The target is ABC-three component system middle component 8 from Clostridium, possibly just one domain of it. The site is a mostly helical, largely hydrophobic patch with charged residues around it.

Target sequence: MIRPHKYLDIDSCVLRIASLILKEMIDSKIISYAELYNKIYKIVGQNIEYTFLPSLNFIYLLGKIEYHEENDMLELLL

Starting minibinder, 88 residues: HLSDEELVRMYIELAEELAEIGLGGDSSKRRTAIELIKAIEREVRRLKKEDPDSKIYEEALRYLRKLREAVEKGDPRAFREIVRASRQ

The predicted pose of the binder on its target:
Amino acid sequence: MIRPHKYLDIDSCVLRIASLILKEMIDSKIISYAELYNKIYKIVGQNIEYTFLPSLNFIYLLGKIEYHEENDMLELLL
Amino acid sequence: HLSDEELVRMYIELAEELAEIGLGGDSSKRRTAIELIKAIEREVRRLKKEDPDSKIYEEALRYLRKLREAVEKGDPRAFREIVRASRQ
Repeated sequence: MIRPHKYLDIDSCVLRIASLILKEMIDSKIISYAELYNKIYKIVGQNIEYTFLPSLNFIYLLGKIEYHEENDMLELLL
Repeated sequence: HLSDEELVRMYIELAEELAEIGLGGDSSKRRTAIELIKAIEREVRRLKKEDPDSKIYEEALRYLRKLREAVEKGDPRAFREIVRASRQ
């Protein structure tokens, strides 16, 4: 019937990027949005523009990340 | 739009990766991984409340508990057995 769709690949990318975000935030505890984006970009080696924010939002649903608007920082709440 | 099965699978895979980070790290990383796996369990419990007739969430919660317990004990062999059994 149907071969693997592009959407399945997109879902894998979101999960991979979410894992990388958590790994970095477990180390850093607090990090700017830009620095986190750049670190993940260096690891993935390709444009993550369309997948980074969905991945961050997926983690955000867990209730353990706070965004600090005043200095554009993300903090792991543990 | 993710189906309930796809969403649960993504949470389980994320928990497995967190378990690896916790088992491979110092005590701070292990504690952090445990808290994040607990957060995943809470989210899956919330989803179960919204669809109480589905057994996929109850099975996921049993699996997530096993993963968390392996990390709490610092038992990478238990972790590997849990993952191996799930792939049968």

The binder's first helix lies against target Leu15, Ser19, Leu22 and Phe58, and its second against Ile26, Asp27, Leu62, Lys64 and Leu78. All structures and outcomes here are computed predictions, so real binding may differ.

## Trial 1: E13R

Binder Glu13, in the first helix, rests against target Leu15. Swapping it for arginine gives a predicted gain and sets a new baseline. Arg13 touches the same leucine, so contacts don't explain the difference, though charge may contribute.

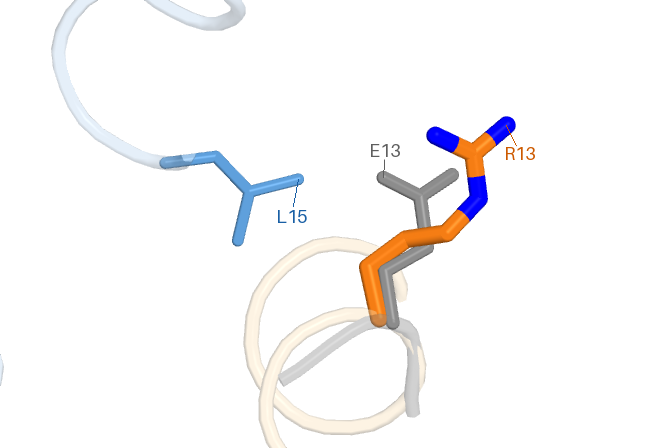
E13R beside target Leu15, with the old side chain gray, the new one orange and target residues blue. In every panel, a dashed line is a polar contact in that particular model; the text goes by what most predictions agree on, which may be fewer bonds.

## Trial 2: T32S

In the second helix, binder Thr32 touches target Ile26 and Leu78. The serine version ranks better and is kept. Ser32 retains only Ile26, but binder Leu14 gains target Ser19 and binder Leu36 gains target Leu22. Dropping a methyl group may let the helices settle closer.

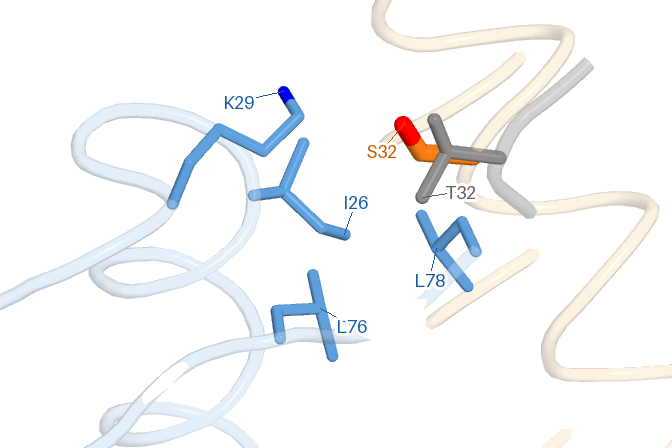
T32S with target Ile26, Lys29, Leu76 and Leu78.

## Trial 3: K29L

Binder Lys29 lies against target Ile26 and forms a salt bridge with Asp27. Leucine brings a large predicted loss, with no reliable docking arrangement. It is hydrophobic enough for Ile26 but cannot pair with an aspartate, which is the likely problem.

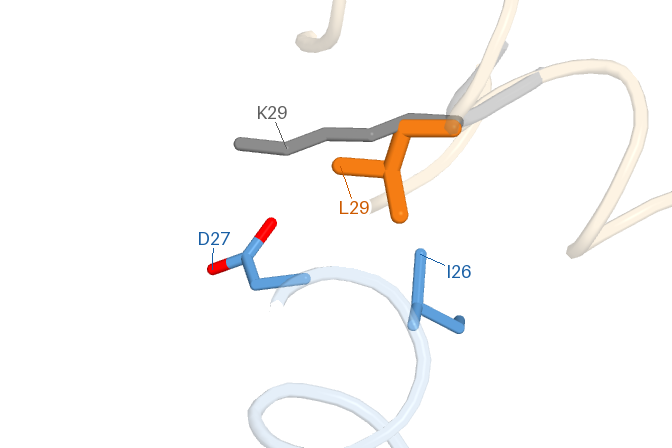
K29L overlaid on the earlier design's pose, with target Ile26 and Asp27.

## Trial 4: A39M

Binder Ala39 sits against target Lys64. With methionine here, the design ranks far worse, and its placement becomes uncertain. There is probably too little room for a long side chain.

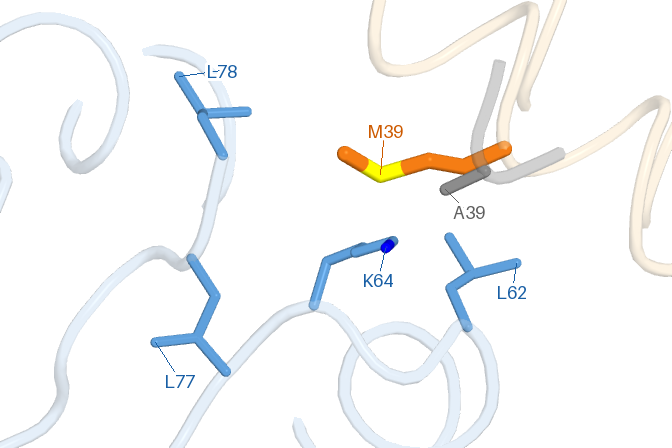
A39M with target Leu62, Lys64, Leu77 and Leu78.

## Trial 5: R13E

This swap returns binder Arg13, which contacts target Leu15, to glutamate while Ser32 stays. It is predicted to bind much worse. Glu13 still touches Leu15, and binder Met10 even picks up target Asp11, so the contacts offer no clear cause.

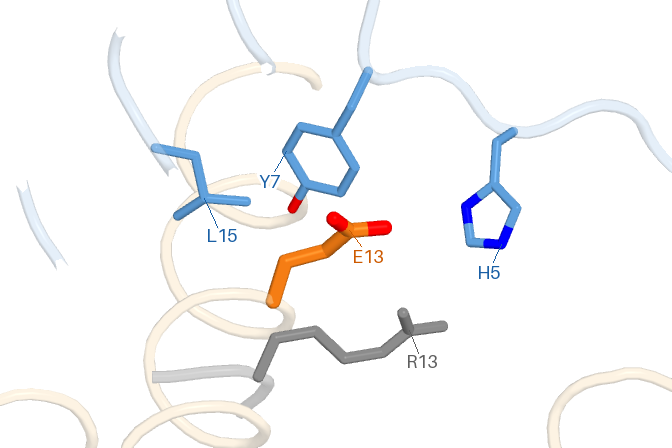
R13E with target His5, Tyr7 and Leu15.

## Trial 6: S32Q

Glutamine replaces binder Ser32, whose contact is target Ile26. The result is a large predicted loss, and no convincing complex forms. Both residues are polar, so the extra length is the likelier culprit.

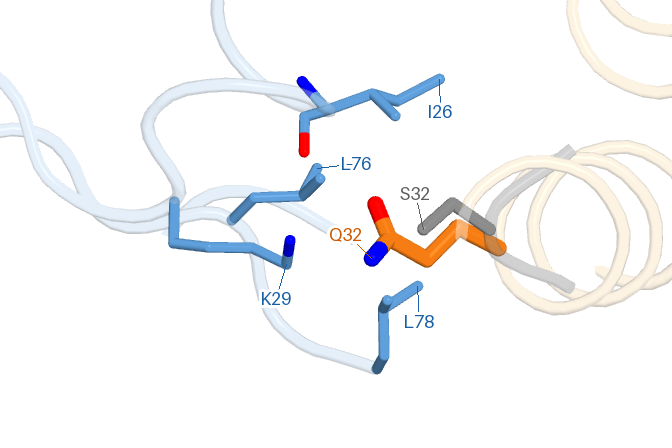
S32Q with target Ile26, Lys29, Leu76 and Leu78.

## Trial 7: S32H

Next, binder Ser32, beside target Ile26, becomes histidine. This ranks far worse than the baseline. The ring reaches target Ile26, Lys29 and Leu78, but binder Leu14 loses target Ser19 and binder Leu36 loses target Leu78. Binder Glu6 also leaves the like-charged target Asp11. The added bulk seems to shift the binder, buying local contacts at the expense of packing elsewhere.

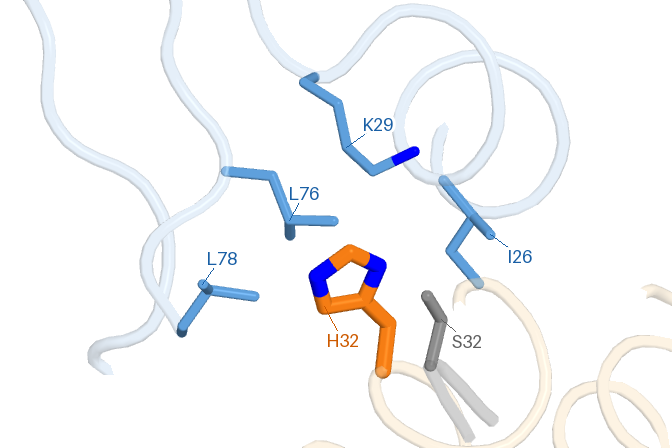
S32H with target Ile26, Lys29, Leu76 and Leu78.

## Trial 8: I40R

Binder Ile40 makes a hydrophobic contact with target Leu62. Arginine is predicted to bind much worse and leaves the docking unresolved. It probably forces a charge into a nonpolar spot, close to the positive target Lys64.

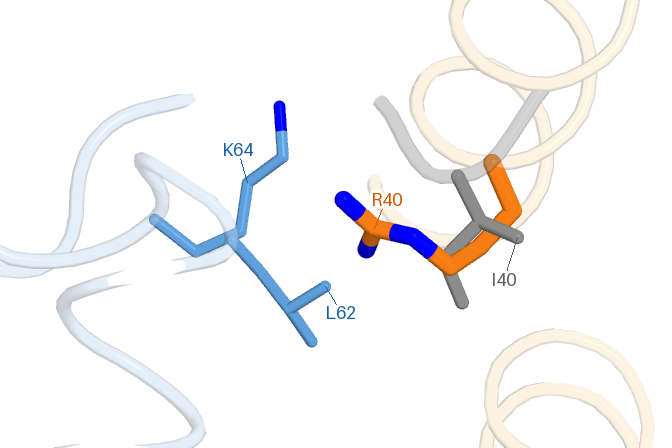
I40R with target Leu62 and Lys64.

## Trial 9: K29N

Asparagine takes over from binder Lys29, the partner of target Ile26 and Asp27. The predicted loss is large. Asn29 still touches Ile26, but the salt bridge is gone. Together with the leucine result, this suggests that the position needs lysine's charge and reach.

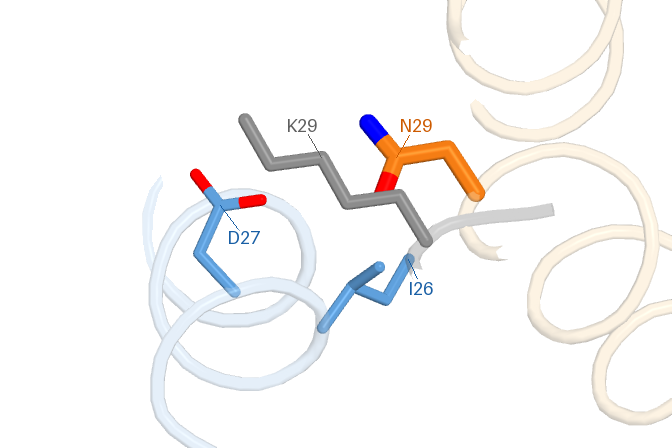
K29N with target Ile26 and Asp27.

## Trial 10: S32F

Phenylalanine replaces binder Ser32 against target Ile26. The variant ranks far worse and has no dependable pose. Amide and aromatic side chains have now fared similarly here, which points to size as the limit.

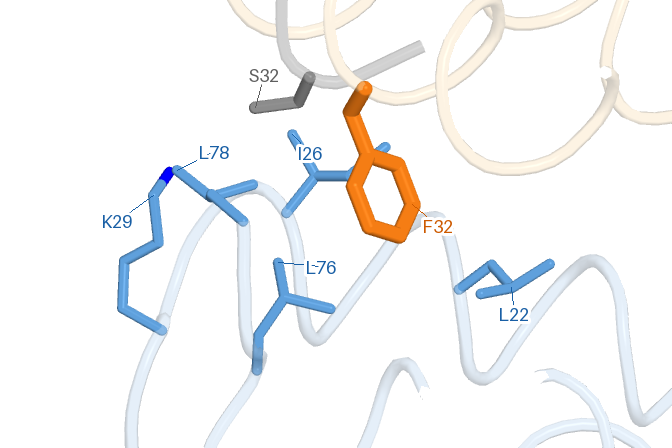
S32F with target Leu22, Ile26, Lys29, Leu76 and Leu78.

## Trial 11: L36A

Binder Leu36 nestles among target Leu22, Ile26, Lys64 and Leu78. Trimming it to alanine causes a large predicted loss, and the binder can no longer be placed reliably. A lone methyl group presumably leaves a gap in this hydrophobic cluster.

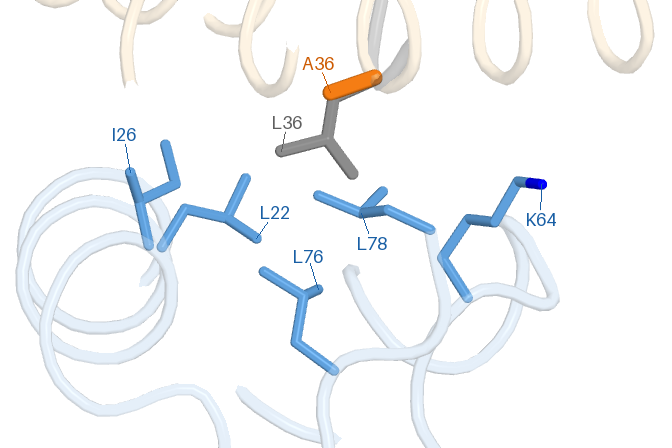
L36A overlaid on the earlier design's pose, with target Leu22, Ile26, Lys64, Leu76 and Leu78.

## Trial 12: R9M

Binder Arg9, in the first helix, has no consistent contact with the target. Methionine is predicted to bind better and joins the baseline. Met9 has no lasting contact either, so the effect may be indirect, perhaps from removing a positive charge one turn from binder Arg13.

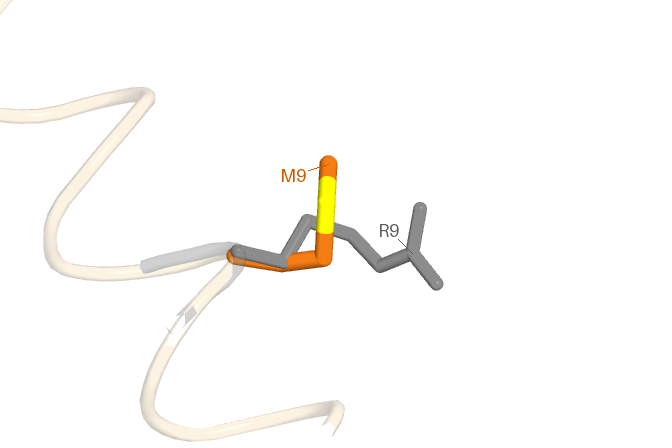
R9M, with no target residue near enough to draw.

## Trial 13: L14F

Binder Leu14 fits among target Leu15, Ala18, Ser19, Leu22 and Phe58. Phenylalanine ranks far worse, with no trustworthy binding geometry. Leucine appears to fill this pocket already, leaving little space for a rigid ring.

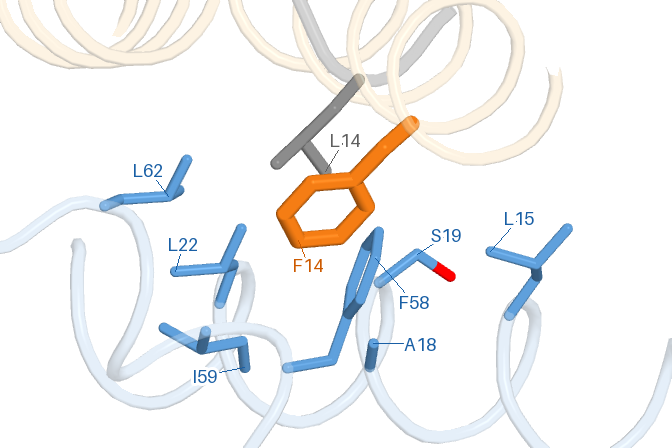
L14F with target Leu15, Ala18, Ser19, Leu22, Phe58, Ile59 and Leu62.

## Trial 14: Y11V

Binder Tyr11 lies against target Phe58 and Leu62. Changing it to valine produces a large predicted loss. Val11 reaches only Phe58, and binder Leu36 loses target Leu22. Valine is probably too short to cover this patch.

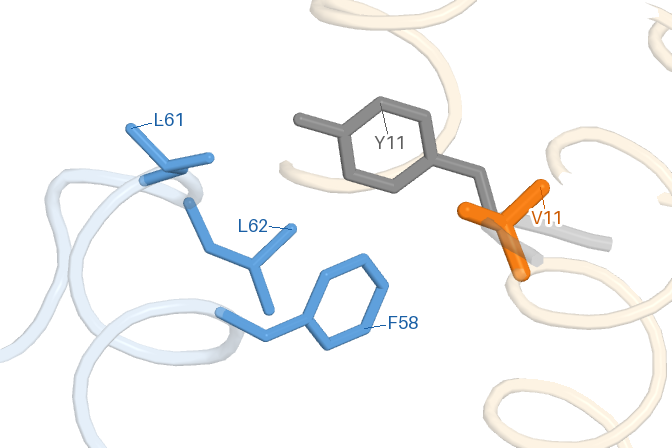
Y11V with target Phe58, Leu61 and Leu62.

## Trial 15: Y11F

The same binder Tyr11, on target Phe58 and Leu62, becomes phenylalanine. This gives a predicted gain and is carried forward. Phe11 keeps those contacts and adds target Leu61. The ring likely supplies the coverage that valine lacks, while shedding the hydroxyl suits the nonpolar surroundings.

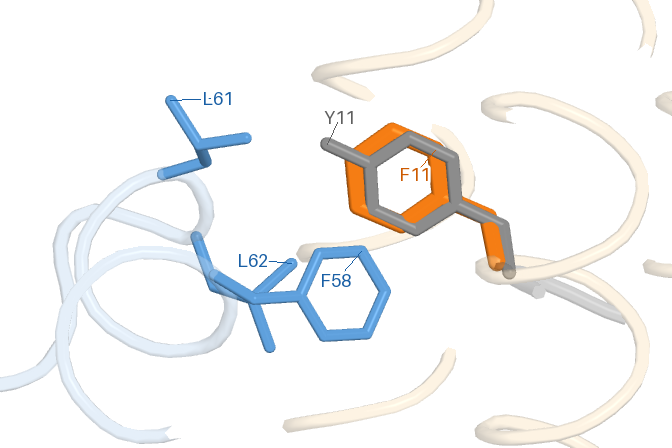
Y11F with target Phe58, Leu61 and Leu62.

## Trial 16: L2A

Binder Leu2, in a loop at the start of the chain, only grazes target Asp11. With alanine, the design is predicted to bind much worse. Ala2 makes no sustained contact, and binder Met10 loses target Leu15. Leu2 may help position the first helix, since its own faint contact hardly explains so large a change.

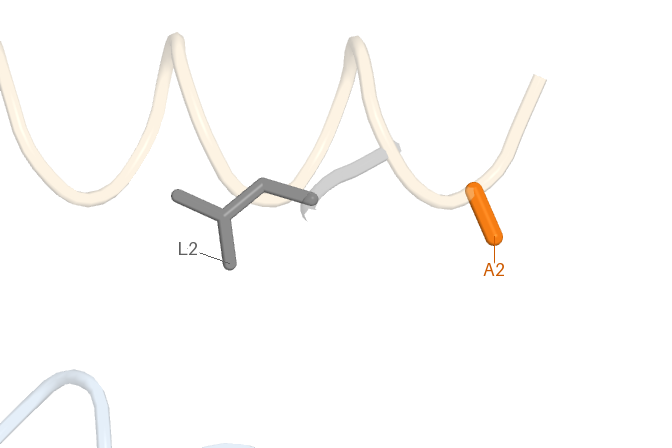
L2A, with the old binder overlaid on the new pose and no target residue near enough to draw.

## Trial 17: R13E

Binder Arg13, still against target Leu15, is swapped for glutamate in a baseline that now includes Met9 and Phe11. It ranks far worse. The Leu15 contact remains, so the preference for arginine recurs without a visible explanation at the interface.

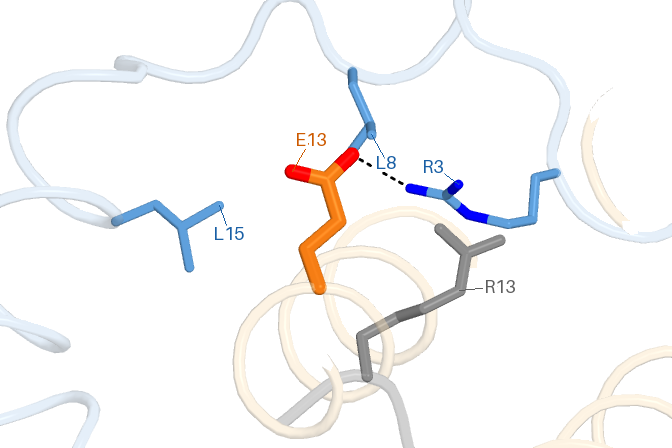
R13E with target Arg3, Leu8 and Leu15.

## The resulting design

The best design combines R9M, Y11F, E13R and T32S. It ranks far better than the start, and its interface is predicted with confidence.

Final sequence: HLSDEELVMMFIRLAEELAEIGLGGDSSKRRSAIELIKAIEREVRRLKKEDPDSKIYEEALRYLRKLREAVEKGDPRAFREIVRASRQ

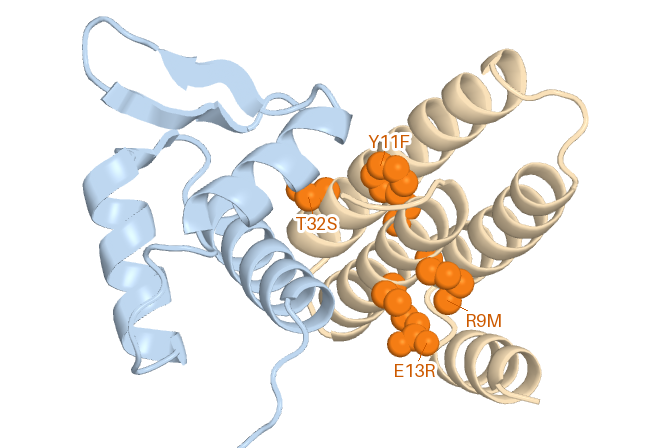
The final complex, with the target pale blue, the binder pale orange and side chains that differ from the start as orange spheres.

## What this target wants

The predictions favor a closely fitted hydrophobic core. On the binder's first helix, that means leucine at 14 for the pocket around target Leu15, Leu22 and Phe58, and phenylalanine at 11 for target Phe58, Leu61 and Leu62. On the second, it means leucine at 36 among target Leu22, Ile26 and Leu78, and isoleucine at 40 against target Leu62.

Around that core, they favor small side chains, serine at binder position 32 and alanine at 39, plus lysine at 29 to pair with target Asp27. Binder Arg13, Met9 and Leu2 are also preferred, for reasons the contacts leave unclear.

The changes to avoid in the binder, judging by these predictions, are adding bulk at 14, 32 or 39, shrinking 11 to valine or 2 or 36 to alanine, placing arginine at 40 or glutamate at 13, and giving up the salt bridge at 29.